Mutating a nanobody against a Gimesia sigma 54 modulation protein

The target is the sigma 54 modulation protein / S30EA ribosomal protein from Gimesia, or possibly one domain of it: MKITIIDQSQLLGQQLIQLCKRYLHDVLAPHFQPMMLSMELNVKALKDPQGELKKVYRVQIDHGDGQIVFHQKGENIDMCLAKIAETAQREISRERARSIARVKCLY

The starting binder is a nanobody (VHH) of 114 residues: QVQLVESGGGLVQAEGSLRLSCLVSGDTFSYSPMGWYRQAPGKQREFVARIFLSGGTTYADSVRGRFTISKDNSKKTLYLQMGSLQPEDTAVYYCRLASIYGYWGQGTQVTVSS

Folding the sequences together gives this model.
């Protein structure tokens, strides 16, 4: 499984990027390795309607049958990674169930 | 600080059962993925099982169907129910809480005799 982190605005920095990659590989690879081919995190700052800067992670997961995209907001990196991993686990499990249903020709 | 304390290891006959426990201090238990790893002498530490906040689980192929991971949020305790134990399951078992800084317990010895 390949993990790429895009941090154009240097919101994380190289050291934290490596720790995030290690975290995601450790947590997700044993669970999804047959299904998940690659994962990309793109972290950006966005201004909310009140003018406060928020950190947003766009997550893209490529698997053999398609692509999953979702967003995660937050400043605490451990909480963000835990939520990203939870969402990834849930979405890949949903895609696996849909793939099994198609093979059985279920309506 | 987060501390992880494993217990429940011991000596057991082949085909026997054990339940491991991991008590977690701190409040990170409620949102972090948690897992069990093991290390036999002279081998690399290997993944055994993981549980996510929503209850999703993953298992190494070598233990699937024999081991069950679970947790009790009110007791801040992670469990590993091990059944149909074999001599190759002999190892030190470690609890892990996922974090960018990484937390490991001290380990609990499981010895399966033939």
């Amino acid at each position: 499984m390949k993990i790429t982190i895009i941090d154009q605005s240097q919101l994380l920095g190289q050291q934290l990027i490596q720790l995030c990659k290690r975290y995601l590989h450790d947590v997700l690879a044993p669970h999804f390795q047959p299904m998940m081919l690659s994962m990309e995190l793109n972290v950006k700052a966005l201004k909310d309607p009140q003018g406060e800067l928020k950190k947003v992670y766009r997550v893209q997961i490529d698997h053999g049958d398609g692509q999953i995209v979702f967003h995660q907001k937050g400043e605490n990196i451990d909480m963000c990674l835990a939520k990203i991993a939870e969402t990834a686990q849930r979405e890949i499990s949903r895609e696996r169930a849909r793939s099994i249903a198609r093979v059985k020709c279920l309506y | 600080q987060v501390q992880l304390v494993e217990s429940g290891g011991g000596l057991v006959q082949a085909e026997g059962s054990l339940r491991l426990s991991c008590l977690v201090s701190g409040d990170t238990f409620s949102y972090s993925p948690m897992g069990w790893y093991r290390q036999a002498p002279g081998k690399q530490r290997e993944f055994v099982a993981r549980i996510f906040l929503s209850g999703g689980t993953t298992y190494a192929d070598s233990v699937r169907g024999r081991f069950t991971i679970s947790k009790d949020n009110s007791k801040k305790t992670l469990y590993l129910q091990m059944g149909s134990l074999q001599p190759e399951d002999t190892a030190v078992y470690y609890c892990r809480l996922a974090s960018i800084y990484g937390y490991w317990g001290q380990g609990t010895q499981v010895t399966v005799s033939s």

The site lies on two helical stretches of the target, roughly L16 to H31 and I77 to Q89. They offer nonpolar side chains such as L19, V27, M79 and A82, interspersed with the acidic D26, D78 and E86. The nanobody's CDR1 loop sits by the target's M79 and A82, CDR2 reaches from D26 across to E86, and CDR3 covers the area around Y23 and D78. Residues are numbered sequentially along each chain, not by an antibody scheme.

All structures and outcomes here come from computation, not from experiment. Each mutant alters the nanobody and is compared with the template, the best design up to that point.

1. What happens with Y31S and A98V together? In the template, Y31 rests against the target's M79, and A98 against its Y23. Result: predicted binding is weaker. V98 still meets Y23, but S31 only grazes the target's D78 and M79. The nanobody also loses P33's contact with target V27 and backbone hydrogen bonds involving R50 and S54. Less cover for M79 or extra bulk at position 98 could be responsible.

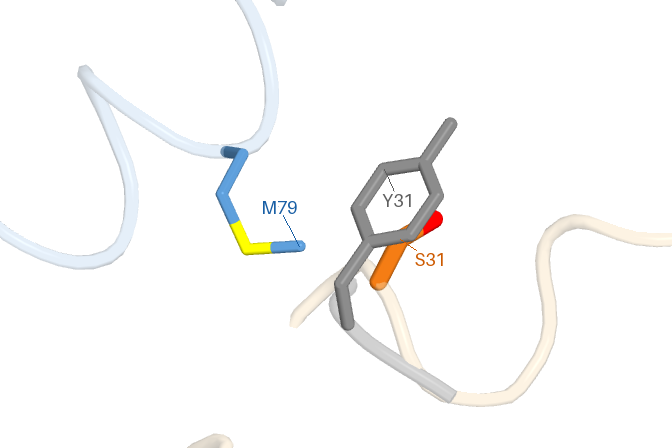
Y31S beside target M79, with the old binder overlaid on the new pose, the old side chain in gray, the new one in orange and the target in blue. Each close-up shows one of several predicted models, with close polar atoms joined by dashes; some don't hold up in repeat predictions, and the text doesn't count them.

2. Can lysine stand in for arginine in R50K? R50, in CDR2, forms a salt bridge with the target's D26, lies against V27 and hydrogen-bonds to the backbone of both. Result: the mutant ranks far worse. It has no reliable pose on the target. Lysine keeps the charge, so the likely loss is arginine's flat guanidinium group, which donates hydrogen bonds in several directions.

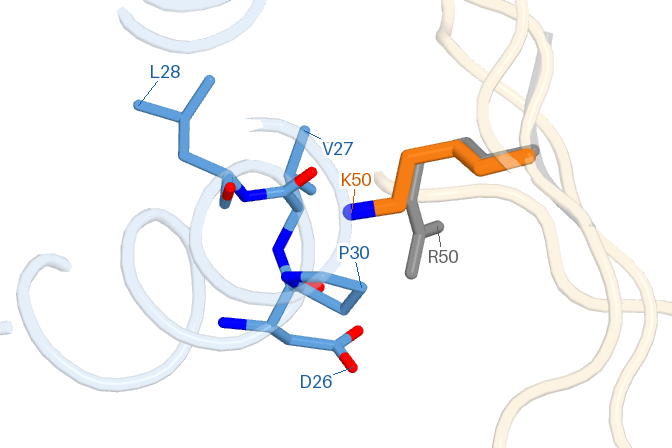
R50K overlaid on the template's pose, near target D26, V27, L28 and P30.

3. How does R50H fare alongside T57L? R50 holds the target's D26 and V27, while T57, also in CDR2, has no lasting contact with the target. Result: predicted binding is much weaker. The complex is too uncertain to read contacts from. Histidine is shorter than arginine and mostly neutral, which may matter beside D26, but this pair alone cannot apportion the blame.

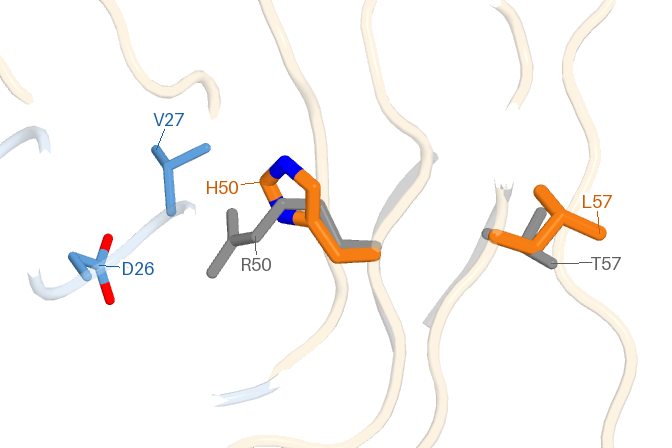
R50H and T57L overlaid on the template's pose, with target D26 and V27.

4. What does F52N do? This CDR2 phenylalanine spans both helices, touching the target's V27, L28, A85, E86 and Q89. Result: the mutation is predicted to be very harmful. No dependable binding arrangement emerges. A small polar amide probably cannot fill the space that the ring occupies between the helices.

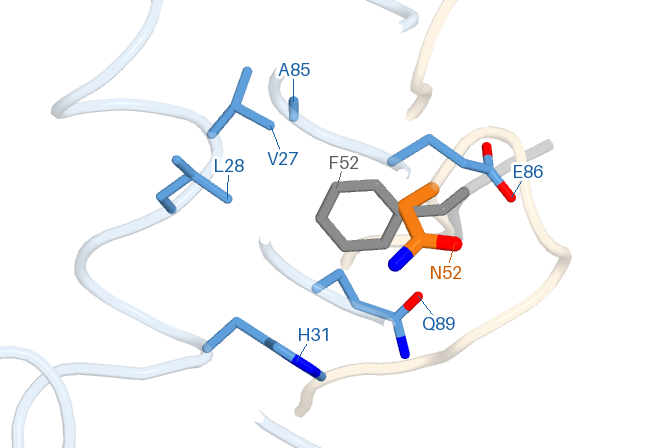
F52N overlaid on the template's pose, among target V27, L28, A85, E86 and Q89.

5. What about a larger ring in CDR1, with Y31W? The tyrosine leans on the target's M79. Result: the mutant ranks about the same, and the template keeps Y31. Tryptophan lies against the same methionine and finds no new partner, so its extra surface seems to add little.

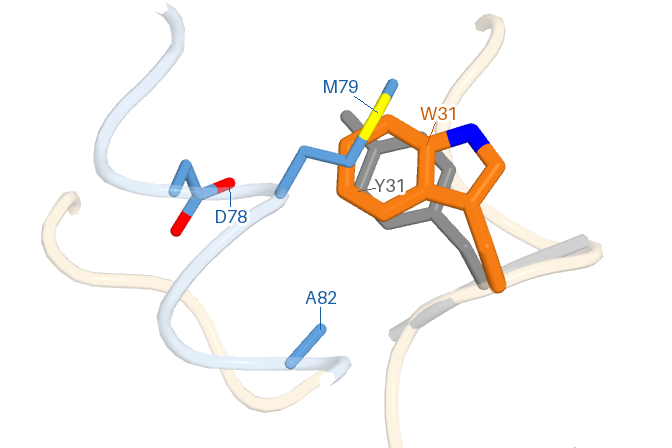
Y31W near target D78, M79 and A82.

6. Does leucine serve in F52L? It keeps position 52 hydrophobic where phenylalanine meets the target's V27, L28, A85, E86 and Q89. Result: predicted binding is far weaker. The nanobody cannot be placed with confidence. Taken with F52N, this suggests that the site needs the size or flat shape of the ring as well as its nonpolar character.

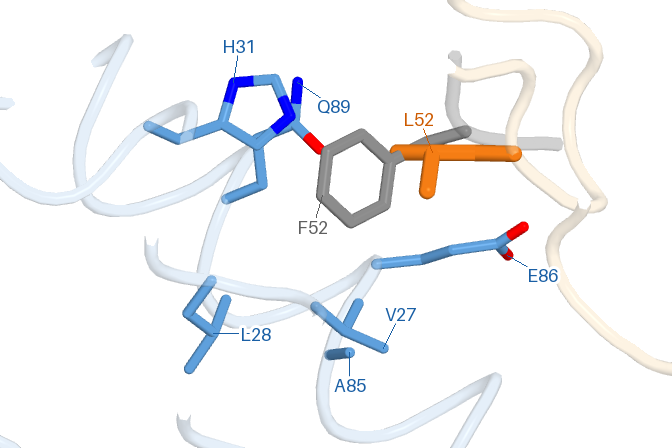
F52L among target V27, L28, A85, E86 and Q89.

7. What if serine and threonine trade places, in S32T and T58S? S32 in CDR1 just brushes the target's A82, and T58 in CDR2 sits against its H31. Result: the pair ranks far worse. There is no trustworthy pose to explain so large an effect. A methyl group lost beside target H31, or one added within CDR1, might be the cause.

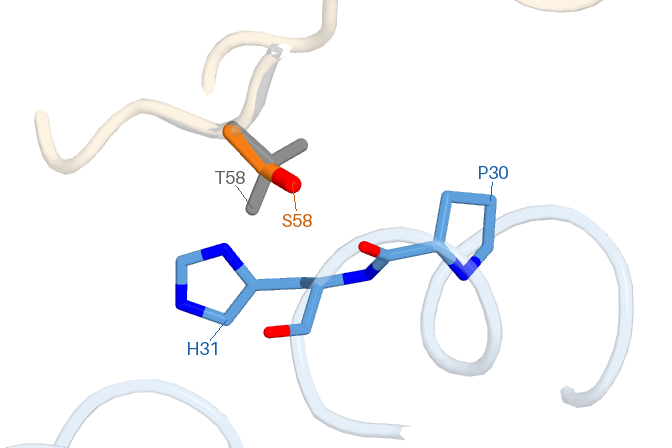
T58S overlaid on the template's pose, beside target P30 and H31.

8. How do P33V and S99M affect the interface? P33 in CDR1 touches the target's V27 and A82, while S99 in CDR3 hydrogen-bonds to its D78. Result: together they are predicted to be very harmful. The binding geometry is left unresolved. Valine lacks proline's backbone constraint and methionine lacks serine's hydroxyl, so either could unsettle the fit.

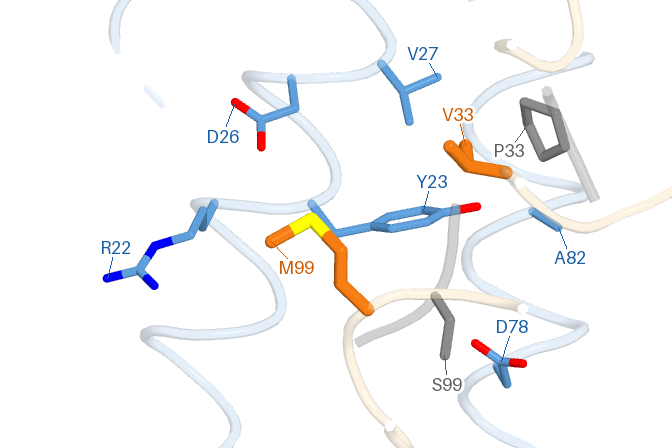
S99M and P33V with target Y23, D26, V27, D78 and A82.

9. What comes of A98K? The alanine's methyl group, in CDR3, sits against the target's Y23. Result: predicted binding is much weaker. No convincing pose is found. A long, charged side chain probably has too little room here, and burying its charge would be costly.

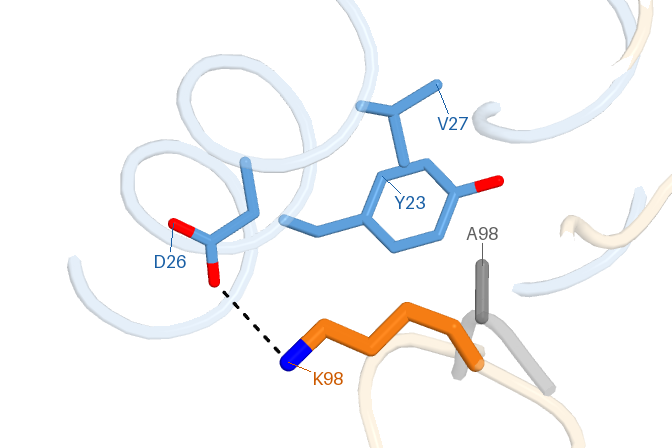
A98K near target Y23, D26 and V27.

10. What does R50H do by itself? The arginine that engages the target's D26 and V27 is replaced, and the nanobody's T57 stays. Result: the mutant ranks worse. Its pose is again uncertain, plausibly because histidine cannot match arginine's reach and hydrogen bonding. The drop is smaller than in mutant 3, hinting that T57L carries a cost of its own there.

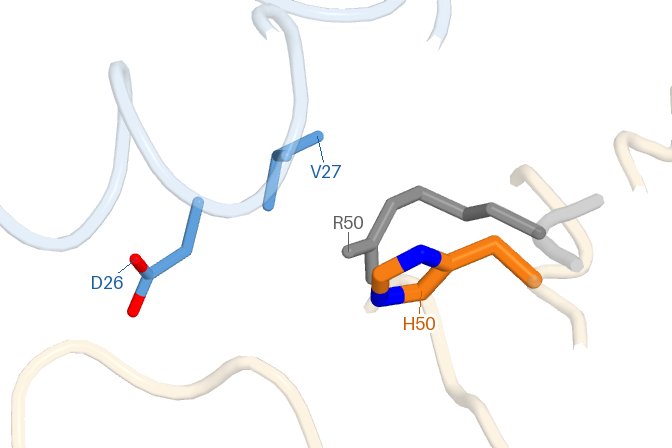
R50H beside target D26 and V27.

11. How does CDR2 respond to L53M and G56S? L53 lies against the target's E86 and hydrogen-bonds to it through its own backbone, while G56 skims target Q89. Result: predicted binding is stronger, and both mutations enter the template. M53 now rests on the target's K83 instead of E86, and S56 lightly touches E86 and Q89. The nanobody's Y31 also gains contact with target D78. Flexible methionine may settle more easily along the helix, though neither mutation is tested alone.

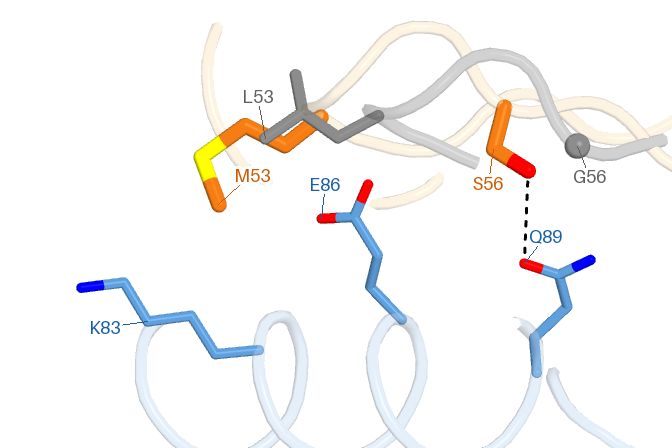
L53M and G56S with target K83, E86 and Q89.

12. What does a positive charge bring in Y31R? The tyrosine now contacts the target's D78 and M79. Result: the mutant ranks better and becomes the template. R31 keeps the M79 contact, and the nanobody's M53 gains contacts with target A82 and E86. Arginine's long stem can lie along methionine, and its charge may suit the nearby D78, although no salt bridge appears.

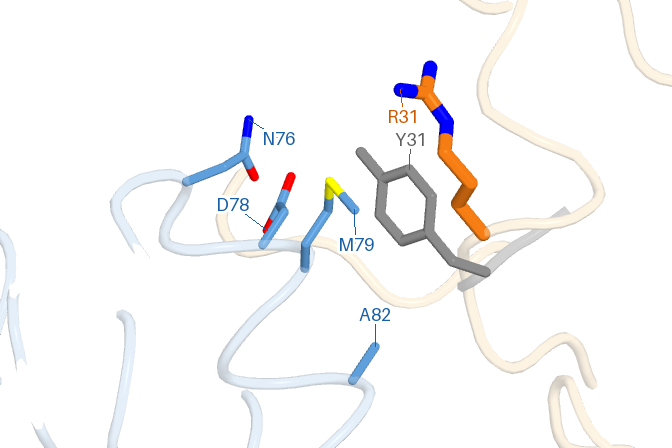
Y31R near target N76, D78, M79 and A82.

13. What happens when R50F and A98Y add aromatic rings? In this template, R50 touches the target's V27 and hydrogen-bonds to its backbone, and A98 meets target Y23. Result: the combination is predicted to be very harmful. It yields no credible pose. Phenylalanine's side chain cannot donate that hydrogen bond, and tyrosine may crowd the alanine's space, in line with the single mutations at both positions.

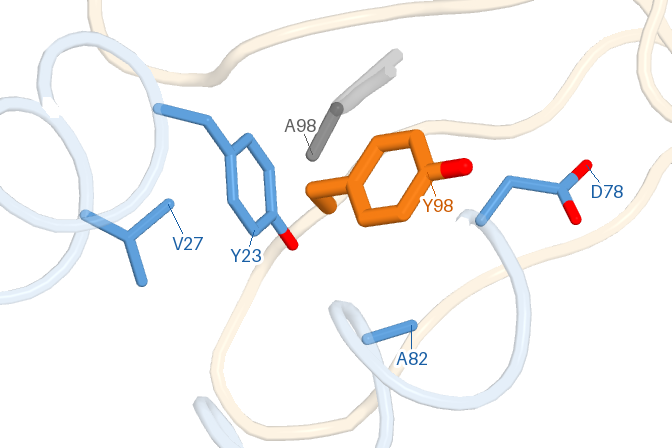
A98Y with target Y23, V27, D78 and A82.

14. How does CDR3 take R96T and S99N? R96 forms a salt bridge with the target's D26, and S99 hydrogen-bonds to its D78. Result: predicted binding is far weaker. The new contacts cannot be assigned reliably. Threonine cannot make the salt bridge, and asparagine may not reproduce serine's geometry, so the fit at either aspartate could suffer.

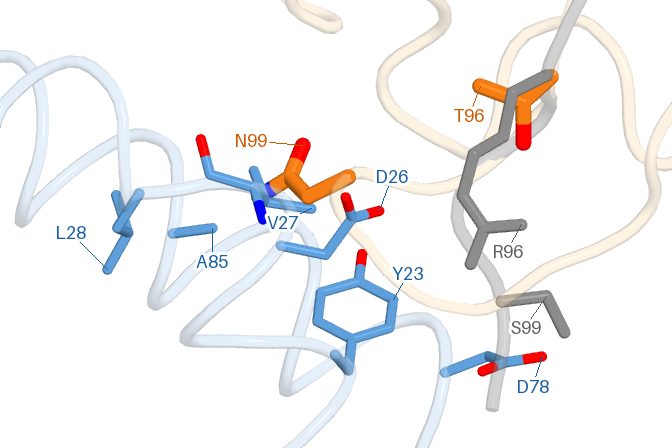
S99N and R96T overlaid on the template's pose, near target Y23, D26, V27 and D78.

15. What does extra bulk do in T58Y? The threonine currently touches the target's H31 and Q89. Result: the mutation is predicted to be harmless but no real gain, so T58 stays. Y58 lies against the target's P30 and H31 and hydrogen-bonds to the P30 backbone. It gives up Q89, so the gains and losses may roughly cancel.

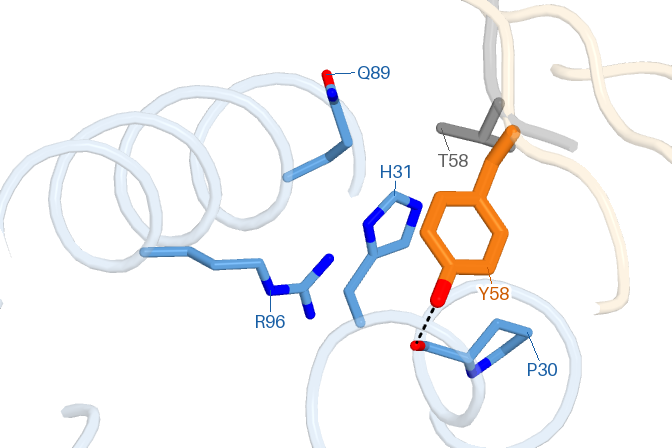
T58Y near target P30, H31 and Q89.

16. What follows from S32A with I100L? S32 makes only glancing contact with the target's A82. I100, in CDR3, touches target L19 and uses its backbone to hydrogen-bond to D78. Result: the mutant ranks worse. L100 keeps that bond and spreads over the target's L19, C20, I77, D78 and L81, while A32 has no stable contact. Elsewhere, T58 gains a hydrogen bond to target H31, but S99 loses its bond to D78. That loss, or the missing hydroxyl at position 32, may outweigh the wider packing.

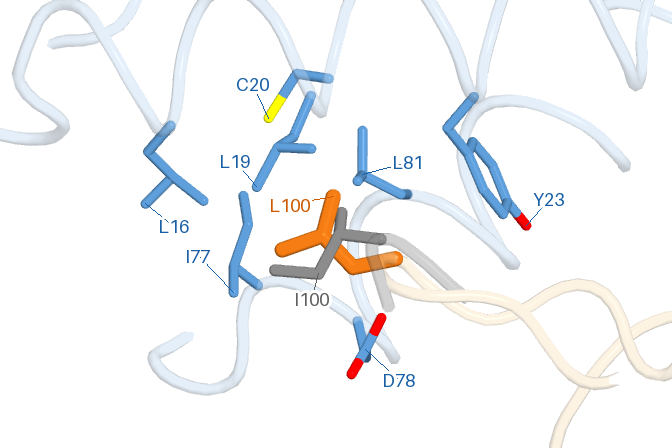
I100L among target L19, C20, I77, D78 and L81.

17. Does M34L make a difference? M34 belongs to CDR1 but makes no persistent contact with the target. Result: the mutation is predicted to be helpful and joins the template. L34 also stays clear of the target, while the nanobody's T58 gains a hydrogen bond to target H31. Direct contacts do not explain the improvement. This position usually faces a nanobody's core, so leucine may subtly reposition the loops.

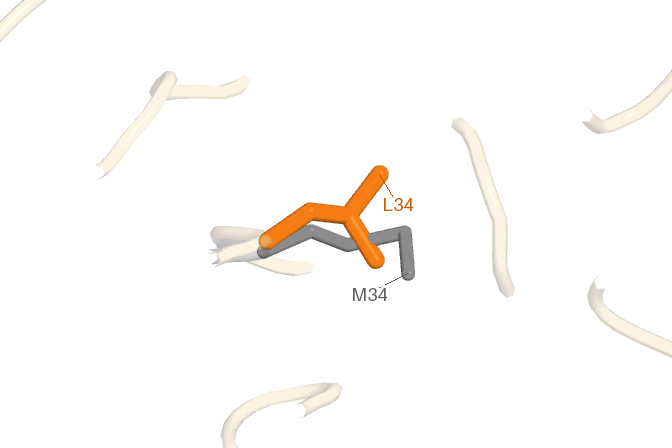
M34L, with no target residue close enough to be drawn.

18. What if tyrosine returns, with R31Y, now that L34 is in place? The arginine lies against the target's M79. Result: predicted binding is weaker, and R31 is retained. Y31 touches target D78 and M79, and the nanobody's P33, T58 and I100 each gain some packing. However, M53 loses its hold on target A82 and E86, including a backbone hydrogen bond. This mirrors mutant 12 and suggests that R31 helps CDR2 sit well on the helix.

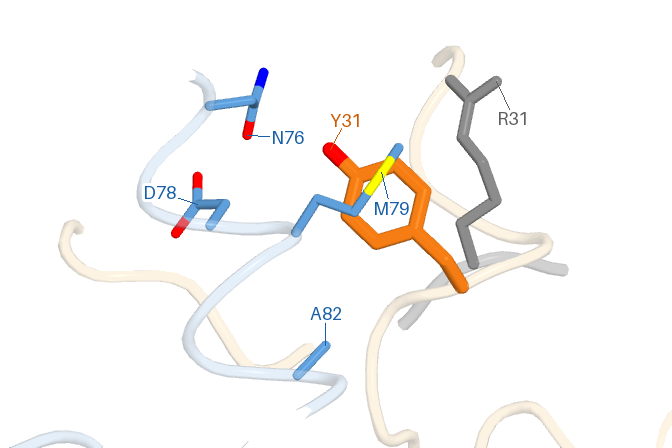
R31Y near target N76, D78, M79 and A82.

19. How does S99F play out? The serine hydrogen-bonds to the target's D78. Result: the mutant ranks far worse. Its placement on the target is unreliable. Phenylalanine removes the hydroxyl and puts a large nonpolar ring beside a carboxylate, which is probably a poor match in both size and chemistry.

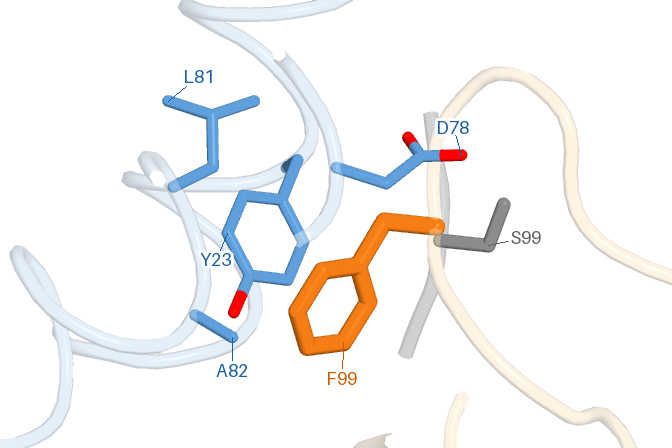
S99F with target Y23, D78, L81 and A82.

The best design overall is mutant 17, which carries Y31R, M34L, L53M and G56S: QVQLVESGGGLVQAEGSLRLSCLVSGDTFSRSPLGWYRQAPGKQREFVARIFMSGSTTYADSVRGRFTISKDNSKKTLYLQMGSLQPEDTAVYYCRLASIYGYWGQGTQVTVSS

It ranks far better than the starting nanobody, and its interface is predicted with confidence.

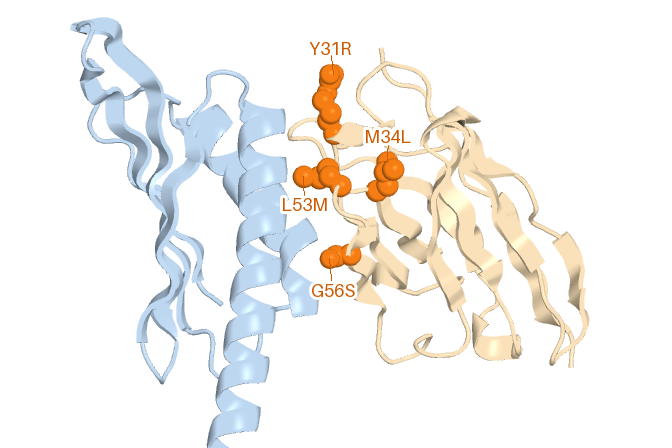
The whole final complex, with the target in pale blue, the nanobody in pale orange and the side chains that differ from the start as orange spheres.

So what does this target want from a binder? At the center, the predictions favor keeping the nanobody's F52 as an aromatic bridge between the helices and its R50 as a hydrogen bond donor to the backbone of target V27. They also favor polar partners for the target's acidic residues: framework Y37 and R96 for D26, S99 and the I100 backbone for D78, and S54 and the M53 backbone for E86. Compact side chains complete the fit, with A98 against target Y23, P33 against A82 and T58 against H31, while I100 covers L19.

The predicted gains come from around that center. Arginine is favored over tyrosine at nanobody position 31, beside the target's M79. M53 and S56 are favored as a pair near target E86, and leucine is favored at position 34, away from direct contact.

The predictions argue against replacing the nanobody's R50 or F52, even with chemically similar residues, and against large side chains at positions 98 and 99. Larger rings at 31 and 58 are tolerated without benefit, and extra packing appears to be a poor trade when it costs a hydrogen bond to the target's D78 or E86.